Biochemist: Our target is a DUF4142 domain-containing protein, possibly just one domain of it; the name marks a domain of unknown function. The binder is a nanobody, numbered sequentially along the chain. Here are the two chains we start from.
Target: MKRLLIASGFAIVLASSAFGQSAAEKTGVNSLIGVAPKTEDFVTEAAASDMFEIASSKLALERSDDATKTFAQQMITDHQKTTEEIKALVSAGKVKATIPTDMSKSERNMLDKLQKLQGDDFVKQYHSDQEEAHEAAVDLFKRYGDGGDNADLKAWAAKTRPALEHHLQMAKDLNK
Starting nanobody: EVQLVESGGGLVQAGGSLRLSCVASGITISTRTMAWYRQPPGNERDWVATILGKHLFYADSVKGRFTVSRDNAKNTLYLQMNSLEPEDTATYYCWDYQDNIWGQGTLVTVSS

Folding the sequences together gives this model.
Amino acid sequence: MKRLLIASGFAIVLASSAFGQSAAEKTGVNSLIGVAPKTEDFVTEAAASDMFEIASSKLALERSDDATKTFAQQMITDHQKTTEEIKALVSAGKVKATIPTDMSKSERNMLDKLQKLQGDDFVKQYHSDQEEAHEAAVDLFKRYGDGGDNADLKAWAAKTRPALEHHLQMAKDLNK
Amino acid sequence: EVQLVESGGGLVQAGGSLRLSCVASGITISTRTMAWYRQPPGNERDWVATILGKHLFYADSVKGRFTVSRDNAKNTLYLQMNSLEPEDTATYYCWDYQDNIWGQGTLVTVSS
């Protein structure tokens, strides 16, 4: 019976704690089991991802071949649009979340690495980063669009996901 | 009103060729990111090719065999499909990225 509380602890961990769900999102457990993050975590991750996409793509506009520059311009345009749409949902009172002012530590490390590269080394790393980042974004938007806890943001995530999937397909082609 | 109408599908033997057309109205395709998708029987819709500006992107499974292009005077997107394989059997859809508009599709059947 005393050990059953520990066993019941694993059953309780996923269902009952907002703090535990934020940790599950940050550690990748939610992604592994296909569980949506809470609204606050989704907004943080989506907006931070947009910051990385825009910053890394601005570097690509200066350091890349013409095909990669054209892709990068599309990334800047589209990820500015997703940030504007998230801000609109927040400012309209439909979504209760704080828009972050900086990208994640992982995304900052990726950007710092890109900033040190030039020529073919930059282009290869940028293509790899674009595929990796869009795989993460598609997964995030799928999980939230399927099971998110805010109806307006859930619908928005589902509507936006096809564009992110298309970005991923182009990134995969570039990364060959 | 934006409309995309695909045509040119049909039955072809393996190794053969087809050219699909997607006629657009209500938009000017030269200013759009346009794509082809396909849905094999009983499967999800798969990306085939994209034209973004002057640059062409392809799925690995079709690279070297398929070519996307457009004729701006006819407001028409094309997919030239060569060296067709039975695995290319699908309904092919044209897609306007900016407005998220799909055509109704054209069936391609590749027999062995």
Where does the nanobody sit?

Structural biologist: On a helical surface. One stretch of the target runs from Asp66 to Lys81, the other from Ala163 to Leu174. The second binding loop (CDR2) covers much of it: Leu52 packs on the target's Thr70 and Gln74, His55 meets Asp66, Ala67 and Thr70, and Phe57 packs on Met170, Asp173 and Leu174. In the third loop (CDR3), Tyr97 reaches Asp78 and the histidines nearby. These poses and outcomes are all computed, so experiments could disagree with any of them.

Biochemist: Take lysine 54 to leucine first. Lys54, in CDR2, forms a salt bridge with the target's Asp66. Does the substitution compromise recognition?

Structural biologist: Yes, the prediction is that recognition is badly compromised, so Lys54 stays. The model finds no reliable placement for Leu54. Probably an oily side chain is a poor neighbour for an acid.

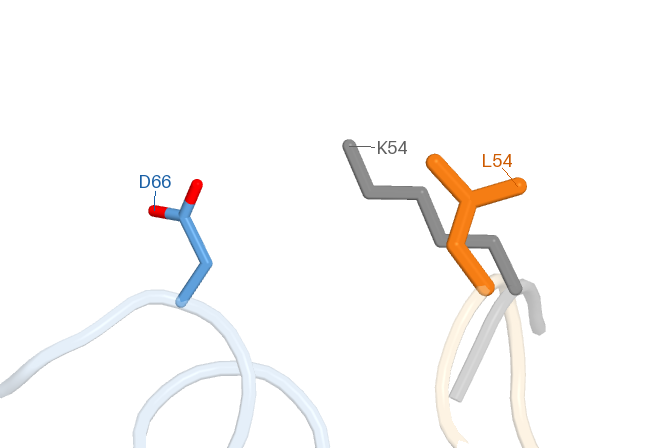
Lysine 54 to leucine, with the old side chain in gray, the new one in orange and the target's Asp66 in blue. Dashes in these pictures mark polar contacts in a single prediction; the text follows the consensus of the predictions, so the two can differ.

Biochemist: Next, leucine 52 to lysine with histidine 55 to tyrosine. Leu52 packs on Thr70 and Gln74; His55 hydrogen-bonds to Asp66 and Thr70 and packs against Ala67 too. Affinity-enhancing, affinity-reducing or neutral?

Structural biologist: Affinity-reducing by prediction, and by a wide margin. Neither new side chain settles into a dependable position. Lys52 puts a charge where leucine was packing, which may hurt, but the pair can't be separated. Both originals stay.

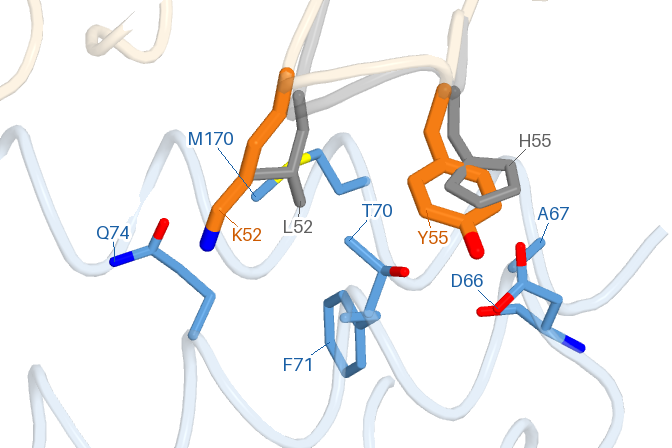
Leucine 52 to lysine and histidine 55 to tyrosine, laid onto the earlier design's pose, near the target's Asp66, Ala67, Thr70, Phe71, Gln74 and Met170.

Biochemist: Now phenylalanine 57 to asparagine plus tyrosine 58 to glutamate, both in CDR2. Phe57 packs on Met170, Asp173 and Leu174, while Tyr58 hydrogen-bonds to Asp173 through its backbone. How does this variant bind compared with the running best?

Structural biologist: Much more weakly, the model predicts, and the running best is unchanged. No trustworthy pose emerges. Asn57 is more polar than the ring it replaces, and Glu58 brings a negative charge towards Asp173; either could be to blame.

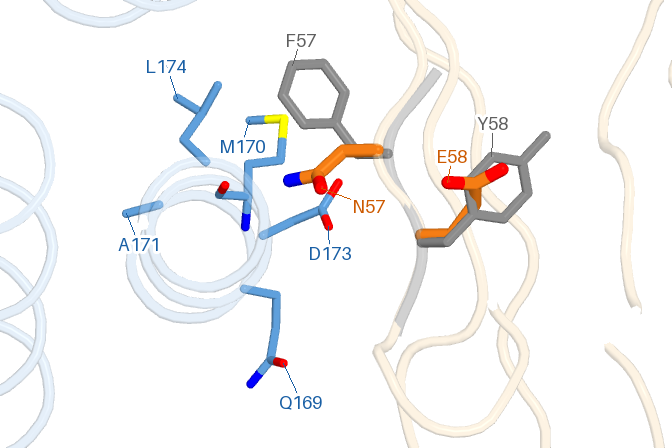
Phenylalanine 57 to asparagine and tyrosine 58 to glutamate, laid onto the earlier design's pose, near the target's Gln169, Met170, Ala171, Asp173 and Leu174.

Biochemist: Leucine 56 to proline. Leu56 is at the tip of CDR2 and only grazes the target's Asp173. A colleague thinks this variant binds more poorly than the running best. Do you agree?

Structural biologist: No, it is predicted to bind far more strongly, and Pro56 is carried forward. Yet Pro56 only grazes Asp173 as well, so the contacts don't explain the gain. Proline is stiffer than leucine and may steady the loop, but that is a guess.

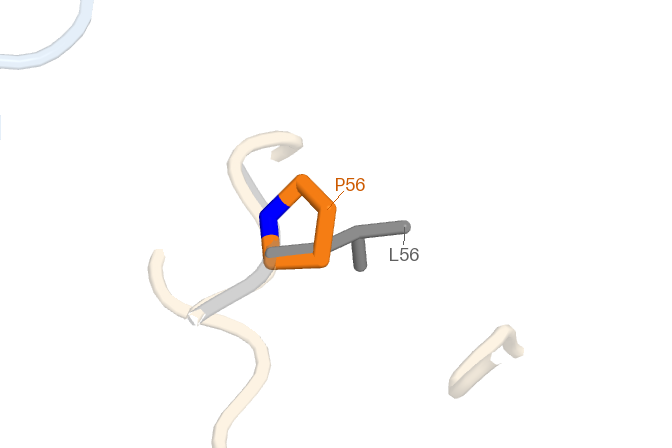
Leucine 56 to proline, with no target residue close enough to be drawn.

Biochemist: With Pro56 in place, threonine 50 to aspartate and phenylalanine 57 to leucine. Thr50 hydrogen-bonds to His166 and packs on it and Met170; Phe57 still covers Met170, Asp173 and Leu174. Is recognition compromised?

Structural biologist: Yes, severely, according to the model, so both originals remain. The new side chains have no well-defined placement. Leu57 lacks the aromatic ring, which may matter, but Asp50 could equally be the cause.

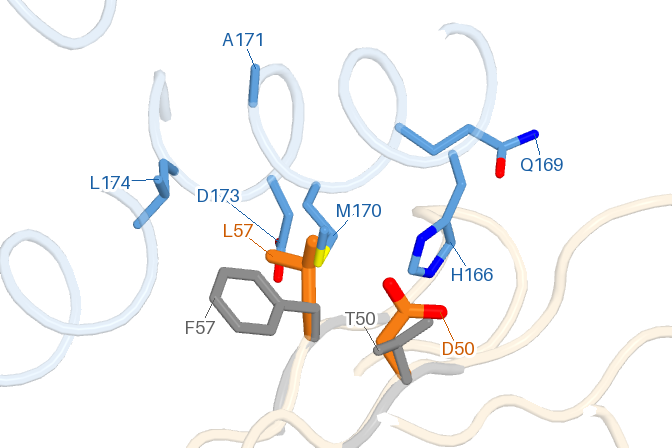
Threonine 50 to aspartate and phenylalanine 57 to leucine, laid onto the earlier design's pose, near the target's His166, Gln169, Met170, Ala171, Asp173 and Leu174.

Biochemist: Leucine 52 to asparagine with tyrosine 97 to arginine. Leu52 packs on Thr70 and Gln74. Tyr97 hydrogen-bonds to Asp78 and His167 and packs on Asp78 and Ala163. How would you classify it?

Structural biologist: Strongly affinity-reducing, as predicted, and not kept. Again the pose is too uncertain to read contacts from. Asn52 gives up an oily surface, a plausible cost, though Arg97 may share the blame.

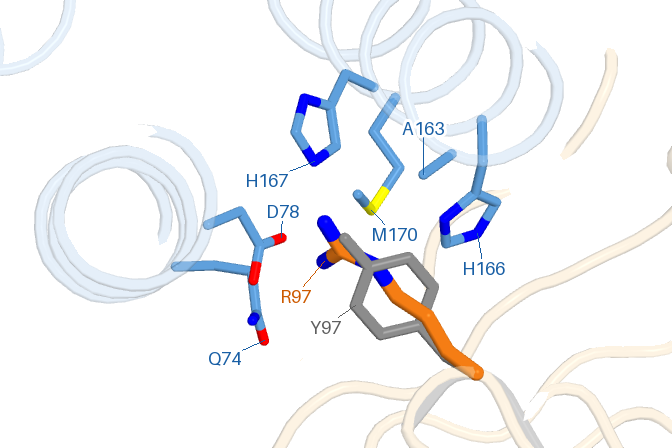
Tyrosine 97 to arginine, laid onto the earlier design's pose, near the target's Gln74, Asp78, Ala163, His166, His167 and Met170.

Biochemist: Tyrosine 97 to asparagine, alone. The old contacts are those I just gave for Tyr97. How does the variant compare with the running best?

Structural biologist: It is predicted to bind more tightly, a plain gain, so Asn97 joins Pro56 in the running best. Curiously, Asn97 makes only loose contact with Gln74, Asp78 and His166. The contacts have thinned, so they don't account for the improvement.

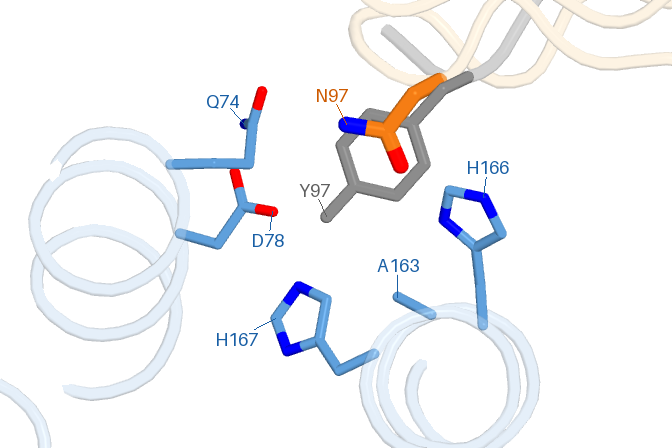
Tyrosine 97 to asparagine, near the target's Gln74, Asp78, Ala163, His166 and His167.

Biochemist: Lysine 54 to serine together with asparagine 97 to histidine. Lys54 still has its salt bridge with Asp66, and Asn97 has only those loose contacts. My colleague expects poorer binding than the running best. Your opinion?

Structural biologist: I disagree: the model expects stronger binding, again a plain gain, and both substitutions are kept. His97 hydrogen-bonds to Asp78 and His166 and packs on Ala163 and His166. Ser54 has no lasting contact, and His55 loses its hydrogen bond to Asp66. His97 probably helps, since it can both hydrogen-bond and pack, but the pair was not split.

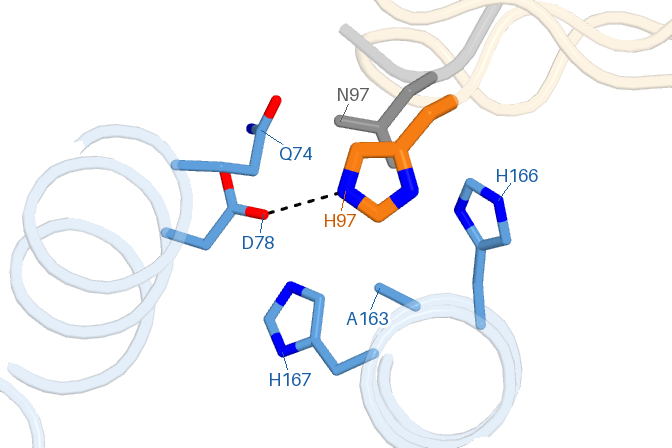
Asparagine 97 to histidine, near the target's Gln74, Asp78, Ala163, His166 and His167.

Biochemist: Leucine 52 to proline. In the running best, Leu52 packs on Thr70, Phe71 and Gln74. Does the change compromise recognition?

Structural biologist: Yes, heavily, by prediction, so Leu52 stays. Pro52 keeps only Thr70, and His55 no longer packs on Asp66. There are new contacts elsewhere, including Thr33 on Gln74 and Phe57 on Phe71, but they don't compensate. The smaller side chain likely covers too little.

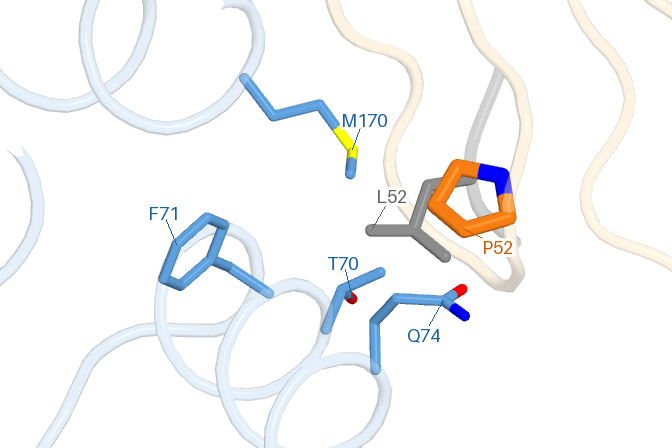
Leucine 52 to proline, near the target's Thr70, Phe71, Gln74 and Met170.

Biochemist: Histidine 55 to tryptophan. His55 now packs on Asp66, Ala67 and Thr70. Enhancing, reducing or neutral?

Structural biologist: Affinity-reducing in the prediction, plainly but not drastically; His55 is retained. Trp55 packs on the same three residues, so the contact list doesn't explain the loss. Its extra bulk may fit less comfortably.

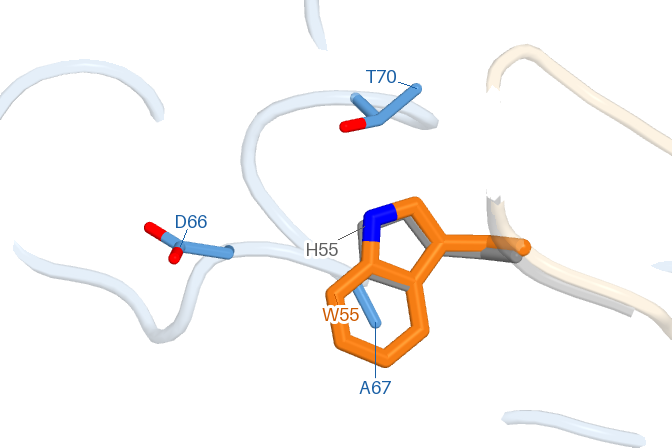
Histidine 55 to tryptophan, near the target's Asp66, Ala67 and Thr70.

Biochemist: Leucine 52 to asparagine and histidine 55 to asparagine together. The old side chains pack as just described, Leu52 on Thr70, Phe71 and Gln74, His55 on Asp66, Ala67 and Thr70. How does the variant bind?

Structural biologist: Far more weakly than the running best, the model says, and neither change is kept. Asn52 hydrogen-bonds to Thr70 and to the backbone of Phe71; Asn55 hydrogen-bonds to Thr70 and packs on Ala67. Those polar contacts apparently don't repay the lost packing.

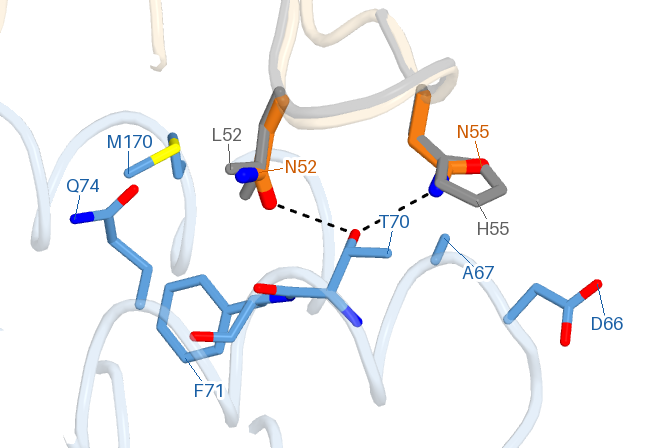
Leucine 52 to asparagine and histidine 55 to asparagine, near the target's Asp66, Ala67, Thr70, Phe71, Gln74 and Met170.

Biochemist: Phenylalanine 57 to methionine with histidine 97 to proline. Phe57 packs on Met170, Asp173 and Leu174; His97 hydrogen-bonds to Asp78 and His166 and packs on Ala163 and His166. Is my colleague right to expect poorer binding?

Structural biologist: Yes, much poorer, on the model's evidence, and the running best stands. Met57 keeps all three of phenylalanine's contacts, but Pro97 merely brushes His166. His55 and Tyr58 lose contacts too. Proline's side chain can't hydrogen-bond to Asp78, a likely part of the problem, though the two changes came together.

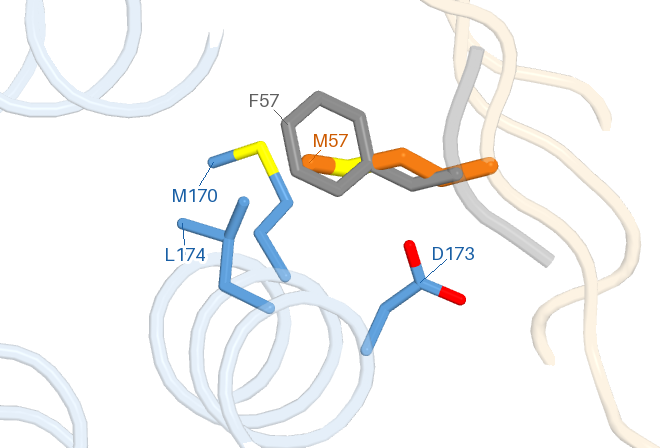
Phenylalanine 57 to methionine, near the target's Met170, Asp173 and Leu174.

Biochemist: Tyrosine 58 to asparagine. Tyr58 offers a backbone hydrogen bond to Asp173. Is recognition compromised?

Structural biologist: No, it is predicted to be essentially unaffected, so Tyr58 simply stays. Asn58 makes the same backbone hydrogen bond, which probably explains why the side chain matters little here. Lys63 does come near the target's Lys176, a like charge, without visible cost.

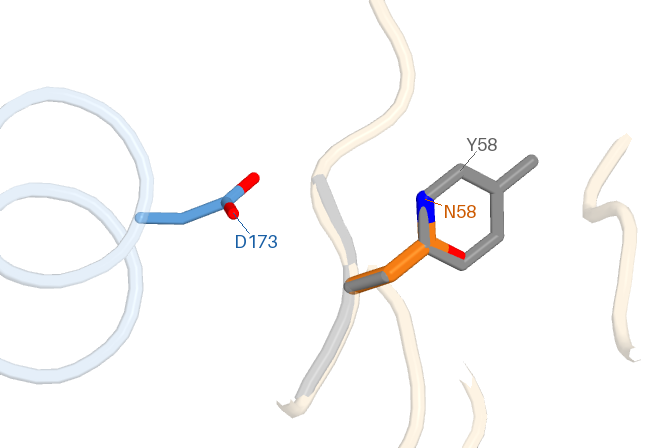
Tyrosine 58 to asparagine, near the target's Asp173.

Biochemist: Phenylalanine 57 to tyrosine with histidine 97 to phenylalanine. The old contacts are Phe57 on Met170, Asp173 and Leu174, and His97 with Asp78, Ala163 and His166. Your classification?

Structural biologist: Affinity-reducing, and by a large predicted margin; both originals stay. Tyr57 keeps its predecessor's contacts. Phe97 packs on Asp78, Ala163 and His166 but can't hydrogen-bond through its side chain, a probable weakness. Leu52 also loses Phe71. The two changes remain entangled.

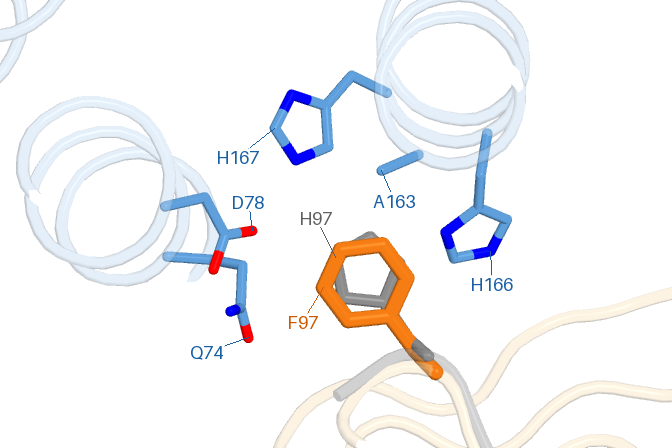
Histidine 97 to phenylalanine, near the target's Gln74, Asp78, Ala163, His166 and His167.

Biochemist: Threonine 33 to tryptophan, in the first loop (CDR1). Thr33 hydrogen-bonds to Gln74. How does this compare with the running best?

Structural biologist: Its predicted binding is far weaker, so Thr33 stays. Trp33 packs on Gln74, Met75, His166, His167 and Met170, so more contact is not better here. The hydrogen bond goes, and Leu52 loses Phe71. Perhaps the large ring crowds its surroundings.

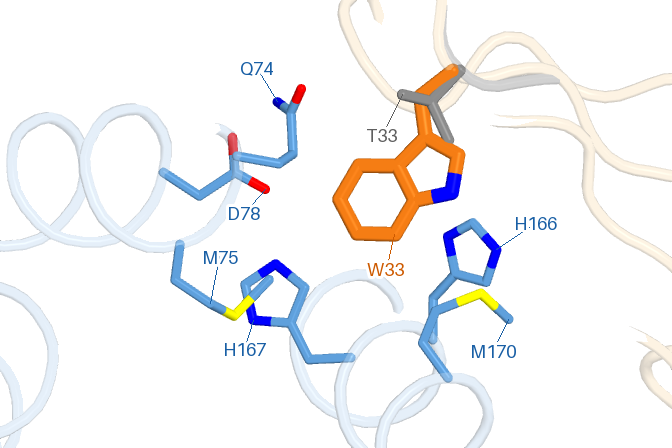
Threonine 33 to tryptophan, near the target's Gln74, Met75, Asp78, His166, His167 and Met170.

Biochemist: Leucine 52 to asparagine plus phenylalanine 57 to methionine. Leu52 packs on Thr70, Phe71 and Gln74; Phe57 on Met170, Asp173 and Leu174. My colleague predicts poorer binding again. Agreed?

Structural biologist: Agreed, the model has it much poorer, and nothing is carried forward. Asn52 hydrogen-bonds to Gln74, while Met57 now packs on Thr70, Phe71 and Met170. His55 loses Asp66 and Ala67. Swapping oily Leu52 for a polar residue probably costs packing, but Met57 may contribute.

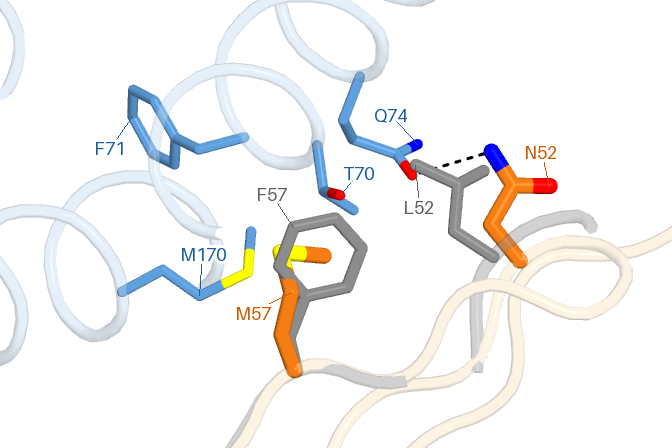
Leucine 52 to asparagine and phenylalanine 57 to methionine, with the old binder laid onto the new pose, near the target's Thr70, Phe71, Gln74 and Met170.

Biochemist: Histidine 97 to tyrosine, alone. His97 hydrogen-bonds to Asp78 and His166 and packs on Ala163 and His166. Does this harm recognition?

Structural biologist: Yes, greatly, by prediction, so His97 stays. Tyr97 hydrogen-bonds to Asp78 and His167 and packs on Asp78 and Ala163, but gives up His166; Leu52 loses Phe71. The bulkier tyrosine seems to suit this spot less well than histidine.

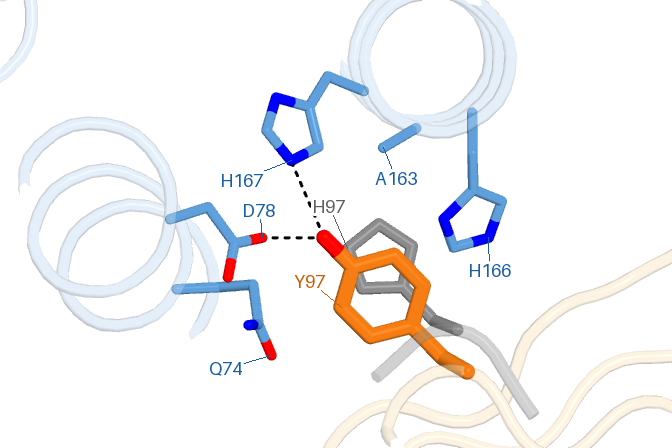
Histidine 97 to tyrosine, near the target's Gln74, Asp78, Ala163, His166 and His167.

Biochemist: And phenylalanine 57 to valine, alone, with Phe57 packing on Met170, Asp173 and Leu174?

Structural biologist: Affinity-reducing, with a large predicted loss; Phe57 is retained. Val57 packs only on Asp173, and Tyr58 loses its backbone hydrogen bond. Leu52 picks up Met170 and Tyr37 hydrogen-bonds to Gln169, which isn't enough. Valine is probably too small to cover this patch.

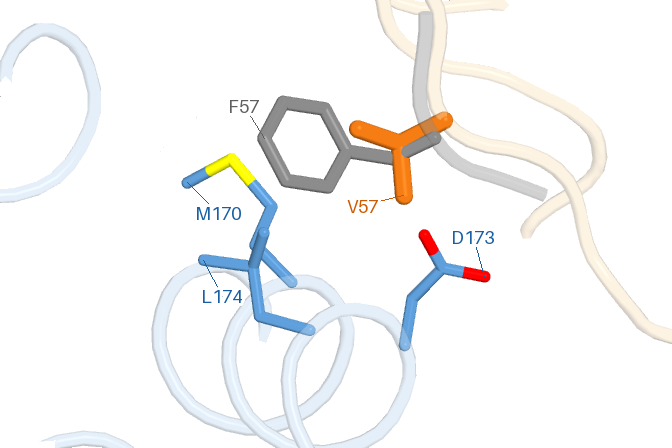
Phenylalanine 57 to valine, near the target's Met170, Asp173 and Leu174.

Biochemist: That was the last variant. Which design comes out on top?

Structural biologist: The one carrying Ser54, Pro56 and His97, predicted to bind far better than the starting nanobody.
Final nanobody: EVQLVESGGGLVQAGGSLRLSCVASGITISTRTMAWYRQPPGNERDWVATILGSHPFYADSVKGRFTVSRDNAKNTLYLQMNSLEPEDTATYYCWDHQDNIWGQGTLVTVSS

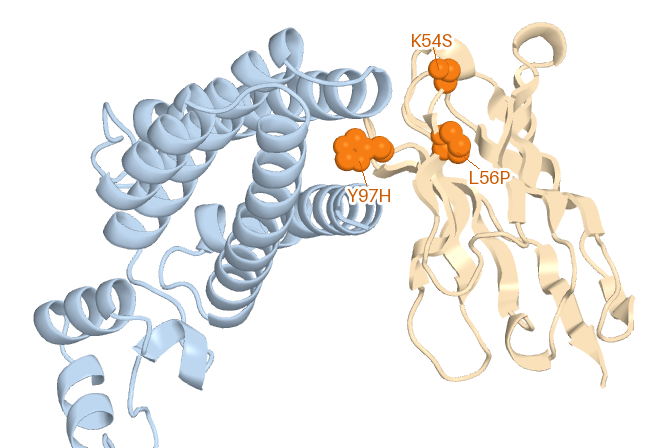
The whole final complex, with the target in pale blue, the nanobody in pale orange and the side chains that differ from the start as orange spheres.

Biochemist: So what does this target want from a binder?

Structural biologist: The predictions favor an oily, well-packed CDR2 flanked by precise polar contacts. At 52, keep leucine against Thr70, Phe71 and Gln74: proline alone fails, and asparagine or lysine fail in every pairing. At 57, keep phenylalanine over Met170, Asp173 and Leu174. Valine alone is much worse; the other replacements were only tried in pairs, so their share is uncertain.

At 97, histidine is favored, reaching Asp78, Ala163 and His166. Tyrosine is clearly worse, and asparagine was an improvement only over tyrosine. At 55, histidine is preferred to tryptophan, and at 33, a small threonine to a bulky tryptophan.

Biochemist: And the rest of CDR2?

Structural biologist: Proline at 56 helps for reasons the contacts don't show. At 54, avoid leucine beside Asp66; serine is acceptable alongside His97, so the lysine salt bridge isn't indispensable. At 58, the backbone contact with Asp173 seems to matter more than the side chain, since asparagine does as well as tyrosine. Thr50 was only changed alongside Phe57, so its importance is open. Trp47, Lys63 and Trp95 also touch the target, but none was varied. Above all, avoid judging a substitution by how much it touches: Trp33 gained contacts and lost predicted affinity, while Asn97 did the reverse.